Designing a small binder against S-methyl-5'-thioadenosine phosphorylase

Let's open on one residue of the target: an arginine, the only one in the site we care about, sitting on a helix with a run of acidic residues close by. Any binder that lands here has to live with that mixture of charge. The target is S-methyl-5'-thioadenosine phosphorylase from Discoba, an enzyme that splits methylthioadenosine so that its parts can be salvaged. The binder is a three-helix miniprotein of 74 residues. A word of caution: the structures and the verdicts on binding are all computed, and nothing here is measured.

The target sequence is: MAAVDLSAYPRVDLAFIGGTGLSKAEGLENVITVEPFETPFGKPSSPIVIGTINGLTVAFLCRHGLSHSVQPTDVPYRANIFALKSLGANNLVSFGAVGSLQEELAPKHFVVVDQFIDRTKFRQSENTFYDREGLVAHVSFGEPTCKTLSQLVVDSCSRIETIPKTHATGTYVCMEGPCFSSRAESKMYRMWGGSIIGMTCLQEAKLAREAEMAFACVGMVTDYDAWKDEAEPVTVEEVVKILHDNGDNARRVIQEVAKSFTKFESSAHSAMKFSLLKPASSLSDDLKKTYAPILAKYY

The starting binder is: MDELVEKIFEVLLEMEKDGLFEDELEAFMLQKRFQRLVDRANRAKTDEEREKSEKALARFLESLEAFQEKKKNQ

Backbone model:
């Protein structure tokens, strides 16, 4: 198996995960494409695009692959996050299309997530990097996102006049799919206090915590899930415009976040310090090699 | 009602066959909205609800046909 020499690539300051349209951010210079390389958890779902926005090195990964051929259940979440971490990323912003569970969260609104509810069923292995024998880890997750990074995202969204409204907080209900919610389920999630519903970003939040990455998540509202019928008939052009506007606005948010980004300290950046049952220095040589991108600073 | 649903399905299939969708997400979201309209129609219990669901399907079909024609001319 050929190893990729990652030292040849610029160190990534800030990574973004989203759909294929997000990799076309304007202002991206000095573009390098990193072909999917083998991680201990397989290959990431797409090439990683690295470039510079106003002197900040950013990376971009298409969650569903370049052709959107990977179903949410089958996304290699561990490989994706591990690959970004191996390229130096300590900060991650994920974008996802979501349904709304609340009347006030309308299509084209952006919701900056601060909590998650896990309704996934078949992704146990994709929830953790630390599944090797002899390695036991428990991370804190009561606050799943980084407040500092999330506030930067909120401020960036608020400067974008084409976003009709930005919501500074929200609970993301993460469902398994592949079918959408039943109407009964959608109503149940509303009773739980869910704000938005998607199929993907929860695993990224969990893995970002385990990779010691500051994490923020933006839900881009496309519809009202299954609980609400729309008062006025919708046209095809209106549906398509929501998708295009959300894509355009996400790219604008990426530009604004990158322009405003300065290094900061986050508890996320040391999340593993006290999370291992045994000290990282006591790991076998094989485990130390496997987890070096995350844990080497503790050896 | 079945006639409207069948026609919408036919137009969506023609657009997929002819490669008229910009990308797979566009096709996916249009299918999702279509399925929601069918579900609404299937739930209708009163004459008012049936009329509303039929109007929504008719508007969706009309706008889908216009969208198809626009894509064919690009």

That arginine is the target's R183. Near it, a loop carries the acids D223, D225, D229, E230 and E232, then runs through P233, V234 and T235 into a helix with V236, V239 and V240. F180 and H68 add an aromatic edge. The binder meets all this with two helices. Helix 2 brings a row of basic residues, K32, R33, R36, R40 and R43, toward the acidic loop, along with greasy residues such as M29 and L30. Helix 3 lays R59, F60, S63, L64 and F67 along the valines. This starting binder is our first baseline.

The first design carries two mutations on helix 2, E24->T and R43->W. In the baseline, E24 only grazes the target's S67, H68 and S69, while R43 lies against R183, like charge near like charge, and forms a salt bridge with D229. Scoring the pair suggests poorer binding to the target, so the baseline stays. In the model W43 still lies on R183, but the salt bridge to D229 is gone, and T24 touches little. A likely reason is that tryptophan, having no charge, can't answer the aspartate.

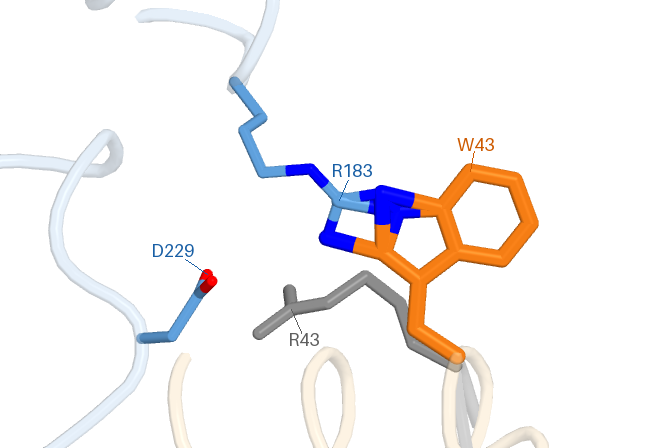
Binder mutation R43->W in close-up, with the old side chain in gray, the new one in orange and the target's R183 and D229 in blue. The close-ups each come from a single predicted structure, whose polar contacts are dashed; the text goes by what most predictions agree on, which may be fewer bonds.

The next design moves to helix 3, with R59->K and F60->Y. R59 rests on the target's P233 and T235, and F60 on V236. When the two are modeled together, the complex is predicted to be essentially unaffected, and the baseline stays. K59 now leans on V234 and T235, and Y60 on T235 and V236. Both swaps keep the general character of the side chain, positive for positive and aromatic for aromatic, which probably explains the small effect.

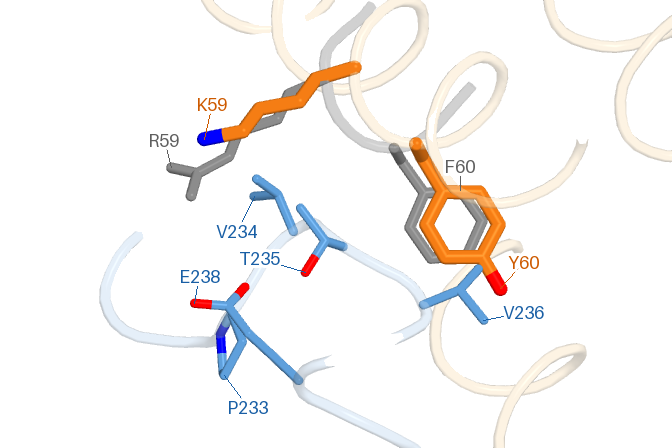
Binder mutations R59->K and F60->Y beside the target's P233, V234, T235, V236 and E238.

Back on helix 2, this design combines E24->S with R43->T. E24 is the residue grazing the target's serines and H68, and R43 is the one paired with D229. Relative to the baseline, the pair is likely detrimental to binding the target, and it isn't kept. S24 actually gains hydrogen bonds to H68, both to its side chain and to its backbone, yet T43 reaches nothing steadily. The inference is that a short, uncharged side chain at 43 gives up the charge pairing, though with two changes at once we can't be certain where the loss comes from.

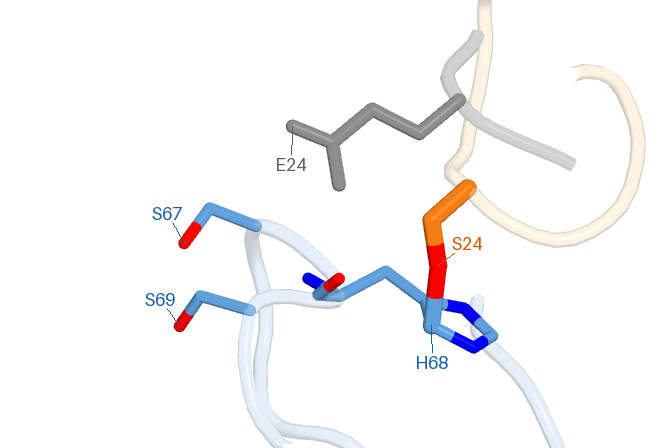
Binder mutation E24->S near the target's S67, H68 and S69.

Next come K32->L and R36->Y, also on helix 2. K32 lies on the target's F180 and pairs with D223. R36 pairs with D223 and D225, and its side chain also bonds to the backbone of D225. Relative to the baseline, this design is predicted to weaken the association with the target, and the baseline stands. L32 keeps F180, and Y36 finds a hydrogen bond to the backbone of K228, but every one of those salt bridges disappears. Taking two positive charges away from an acidic loop is the plausible cause.

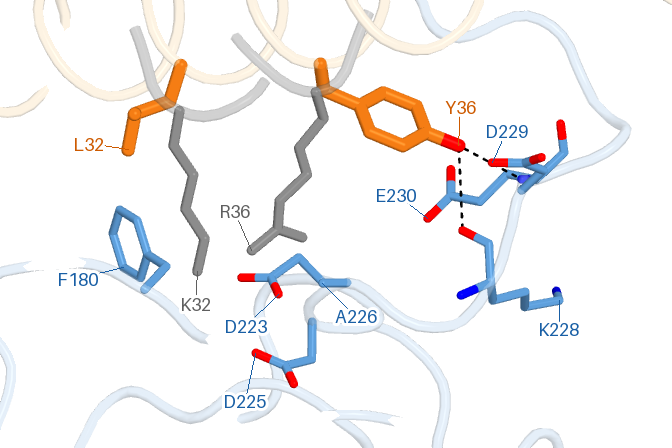
Binder mutations K32->L and R36->Y facing the target's F180, D223, D225, A226, K228, D229 and E230.

Now a single mutation on helix 3, F60->K. The phenylalanine packs against the target's V236. Scoring F60->K suggests poorer binding to the target, and the baseline is unchanged. K60 does make a hydrogen bond to the backbone of V234, but the contact with V236 is lost. A charged side chain is probably a poor trade for an aromatic one beside a valine.

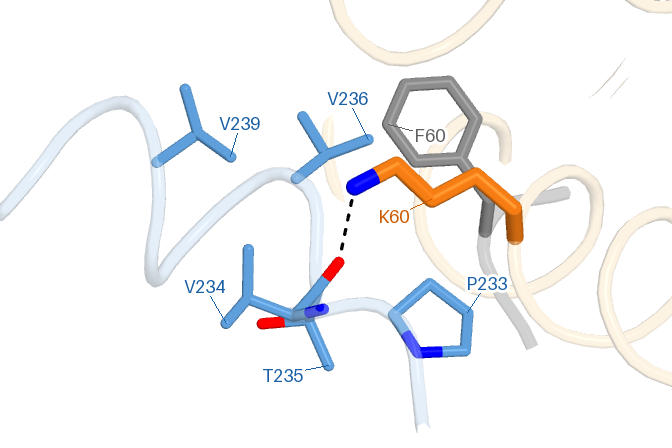
Binder mutation F60->K beside the target's P233, V234, T235, V236 and V239.

Another single mutation, E22->Y, sits in the loop just before helix 2, where E22 hydrogen-bonds to the target's H244. When E22->Y is modeled, the complex comes out about as stable as before, and the baseline stays. Y22 has no steady contact at all, and R33 also drops its bonds to T222 and E230. The contacts don't explain why so much can go at so little predicted cost.

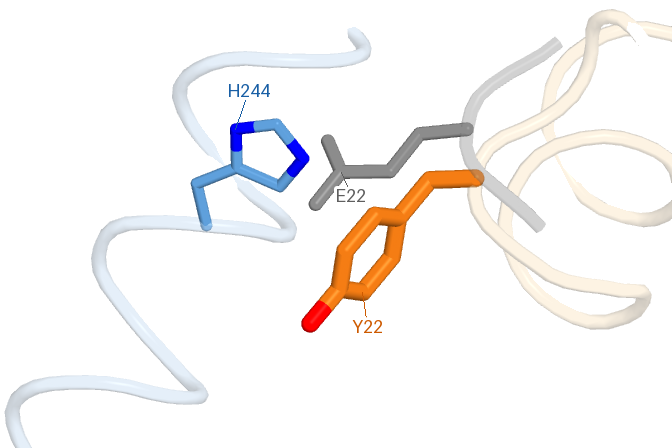
Binder mutation E22->Y near the target's H244.

On helix 3 we try A56->F alone. A56 is a small residue that just reaches the target's P233. Relative to the baseline, A56->F is likely beneficial for binding the target, so it is carried forward and becomes part of the new baseline. F56 packs properly on P233, and L37 of the binder now meets that proline too. The simplest reading is size: a large aromatic ring covers greasy surface that alanine leaves open.

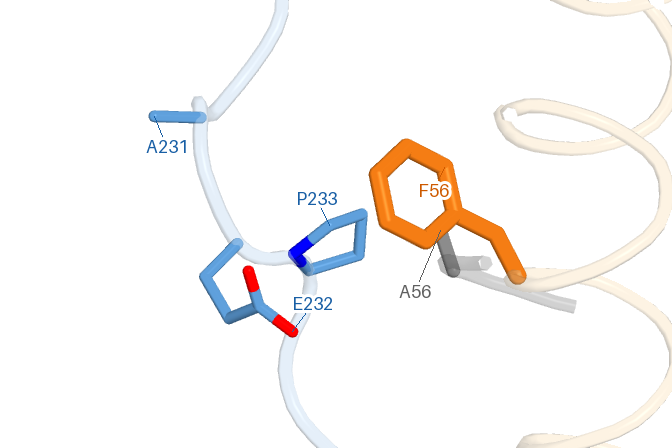
Binder mutation A56->F against the target's A231, E232 and P233.

With F56 in place, the next design pairs E24->D with F60->L. E24 now packs on the target's H68, and F60 still sits on V236. Relative to the baseline, the pair isn't expected to alter the association with the target, and neither mutation is kept. D24 is shorter and only grazes S67, while L60 makes light contact with V234, T235 and V236. F56 picks up E230, A231 and E232 as R33 loses its bond to T222, so gains and losses may roughly cancel.

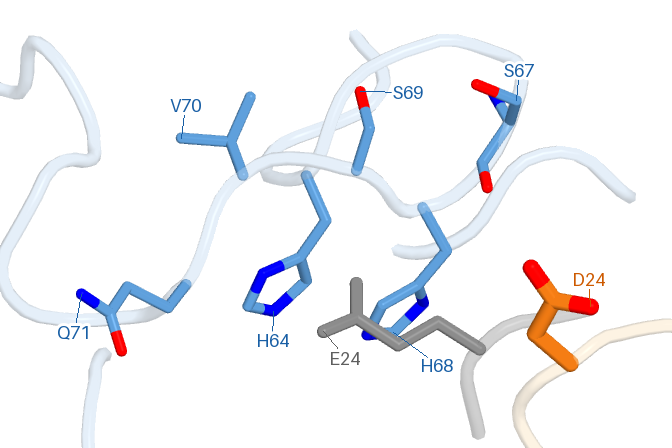
Binder mutation E24->D near the target's H64, S67, H68, S69, V70 and Q71.

The next design joins R36->K on helix 2 with F67->H on helix 3. In the current baseline, R36 bonds to the backbone of the target's D225 and packs on A226, and F67 packs on V236 and V240. Scoring the two suggests better binding to the target, and both are carried forward. K36 bonds to the backbones of D225 and K228, and H67 rests on the same two valines. Lysine keeps the positive charge that the acidic loop seems to favor, but the contacts barely shift, so they don't tell us which change helps.

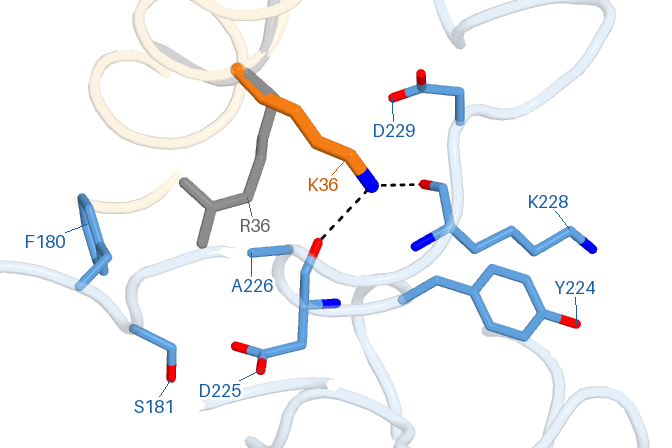
Binder mutation R36->K beside the target's F180, S181, Y224, D225, A226, K228 and D229.

Staying on helix 3, we take R59->I and F60->W together. R59 pairs with the target's E232, bonds to the backbone of P233 and touches T235, and F60 packs on V236. When this pair is modeled, the complex is predicted to be stabilized, and both mutations join the baseline. I59 packs on P233, and W60 spreads over V234, T235, V236 and V239. The wider aromatic surface of tryptophan probably contributes, although the pair doesn't let us divide the credit.

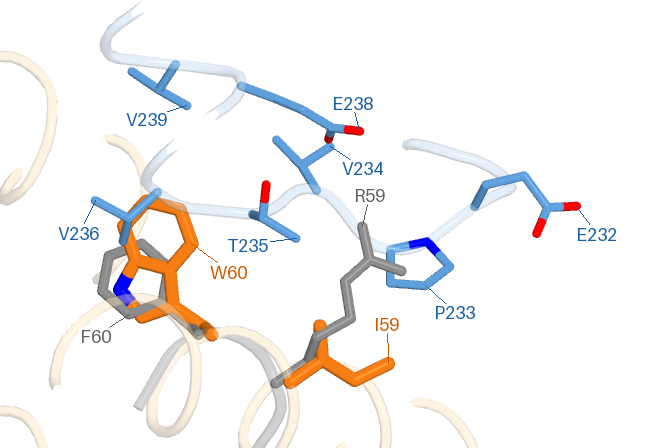
Binder mutations R59->I and F60->W against the target's E232, P233, V234, T235, V236, E238 and V239.

The next design has K32->F on helix 2 and L64->Y on helix 3. K32 lies on the target's F180 and D223 and pairs with both D223 and D225. L64 packs on V236. Relative to the baseline, this pair is likely strongly detrimental to binding the target, and it is dropped. F32 still lies on F180 and the two aspartates, but without any salt bridge, and Y64 still touches V236. Losing the charge at 32 is a reasonable suspect, while the effect of Y64 can't be separated from it.

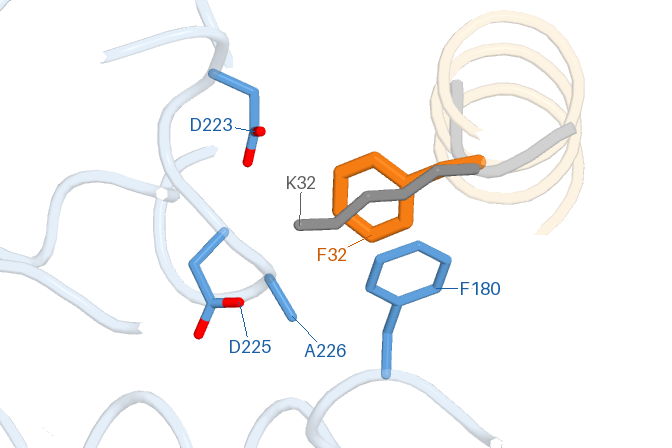
Binder mutation K32->F near the target's F180, D223, D225 and A226.

R40->Y, on helix 2, comes by itself. R40 packs on the target's D229 and its side chain bonds to the backbone of E230. Relative to the baseline, R40->Y is predicted to weaken the association with the target, so R40 stays. Y40 still packs on D229 but no longer bonds to E230, and K52 of the binder makes a bond there instead. The probable reason is that tyrosine brings no positive charge to an acidic patch.

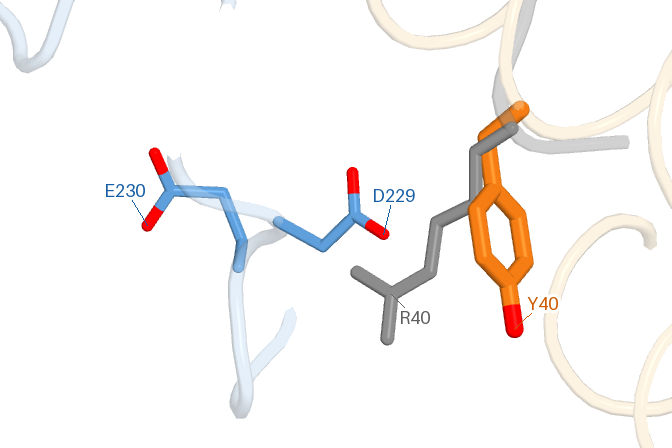
Binder mutation R40->Y beside the target's D229 and E230.

This design changes R33->W on helix 2 and F56->V on helix 3. R33 bonds to the backbone of the target's T222, pairs with E230 and packs on D223 and V239. F56 covers A231, E232 and P233. Scoring the pair suggests much poorer binding to the target, and the baseline holds. W33 packs on D223, V234 and V239 but has lost its polar contacts, and V56 reaches nothing steadily. Valine is probably too small for position 56, though the size of the drop belongs to both mutations.

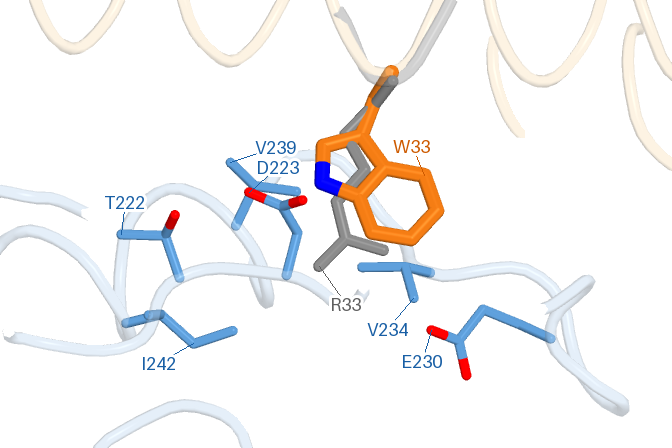
Binder mutation R33->W near the target's T222, D223, E230, V234, V239 and I242.

Next, Q35->L on helix 2 with H67->L on helix 3. Q35 just brushes the target's F180, and H67 packs on V236 and V240. When both are modeled, the complex is strongly destabilized by prediction, and neither is kept. L35 now packs on F180, and L67 sits on the same two valines as before. K32 loses its pairing with D225, but the listed contacts don't really account for so large a fall.

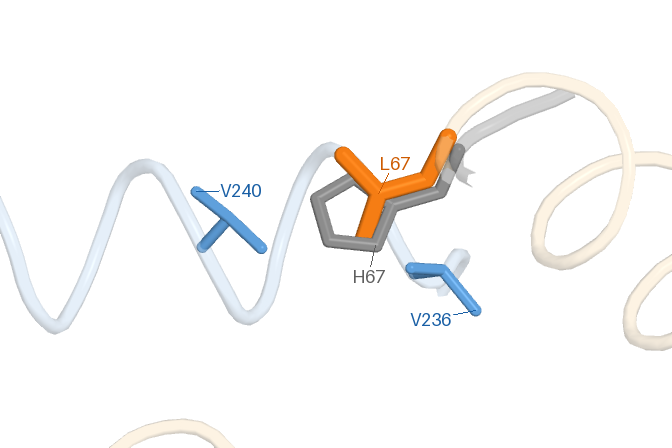
Binder mutation H67->L against the target's V236 and V240.

One more design, with R43->M on helix 2 and W60->F on helix 3. R43 packs on the target's R183 and pairs with D229. W60 lies across V234, T235, V236 and V239. Relative to the baseline, the pair is likely detrimental to binding the target, and the baseline stays. M43 keeps R183 but not the salt bridge, and F60 is back to V236 alone. Lost charge and lost aromatic surface both fit, and we can't weigh one against the other.

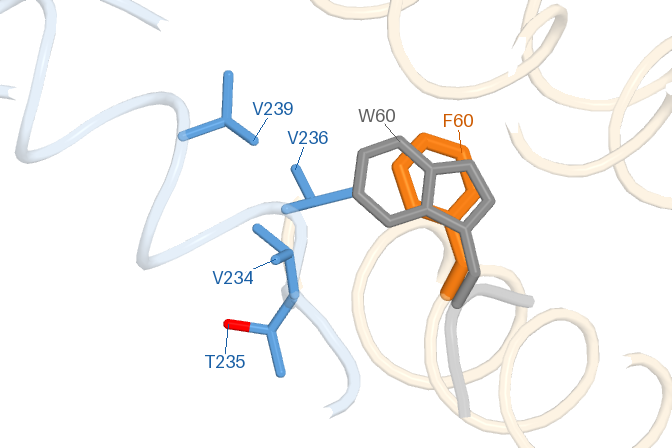
Binder mutation W60->F beside the target's V234, T235, V236 and V239.

So the overall best is the baseline we end with, the starting binder plus R36->K, A56->F, R59->I, F60->W and F67->H. It is predicted to bind far better than the start, and the model is confident about its interface.

The best binder is: MDELVEKIFEVLLEMEKDGLFEDELEAFMLQKRFQKLVDRANRAKTDEEREKSEKFLAIWLESLEAHQEKKKNQ

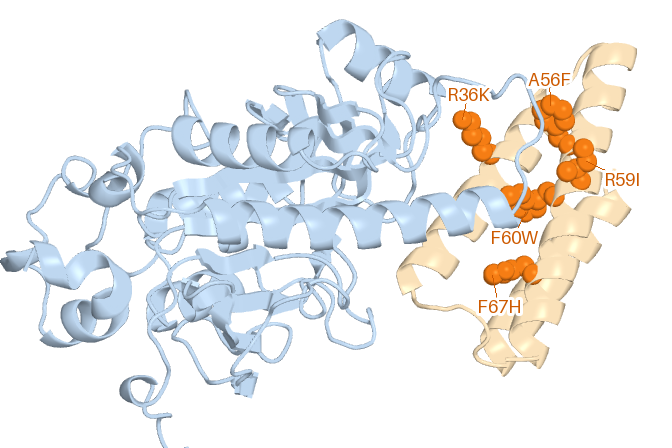
The whole final complex, target in pale blue and binder in pale orange, with the side chains that differ from the start shown as orange spheres.

What does this target want, then? Along helix 2, the predictions favor positive charge facing the acidic loop. R40 is the clearest case, since its loss is tested alone. K32, R33 and R43 point the same way, but their replacements always come with a second mutation. At 36, lysine does well and tyrosine does poorly, again in company. At 43, tryptophan, threonine and methionine all sit in designs that fare worse, and all lose the salt bridge to D229.

Along helix 3, the predictions favor broad, greasy contact. Position 56 wants a large aromatic: phenylalanine helps on its own, and valine appears in a design that falls far. Position 60 wants an aromatic too, and lysine there is harmful by itself. Tryptophan looks best, though it arrives with I59, and leucine and tyrosine come out level in their pairs. Position 59 accepts lysine or isoleucine in those same pairings. At 67, histidine appears in a better design and leucine in a much worse one, for reasons the contacts don't show. L64 is best left alone until a change there is tested singly.

The edges seem more forgiving. E22 can lose its hydrogen bond to H244 without predicted cost, and new bonds from position 24 to H68 don't rescue the design that has them. What to avoid, on these predictions, is swapping the basic residues of helix 2 for neutral ones, putting a charge at 60, or shrinking the side chain at 56.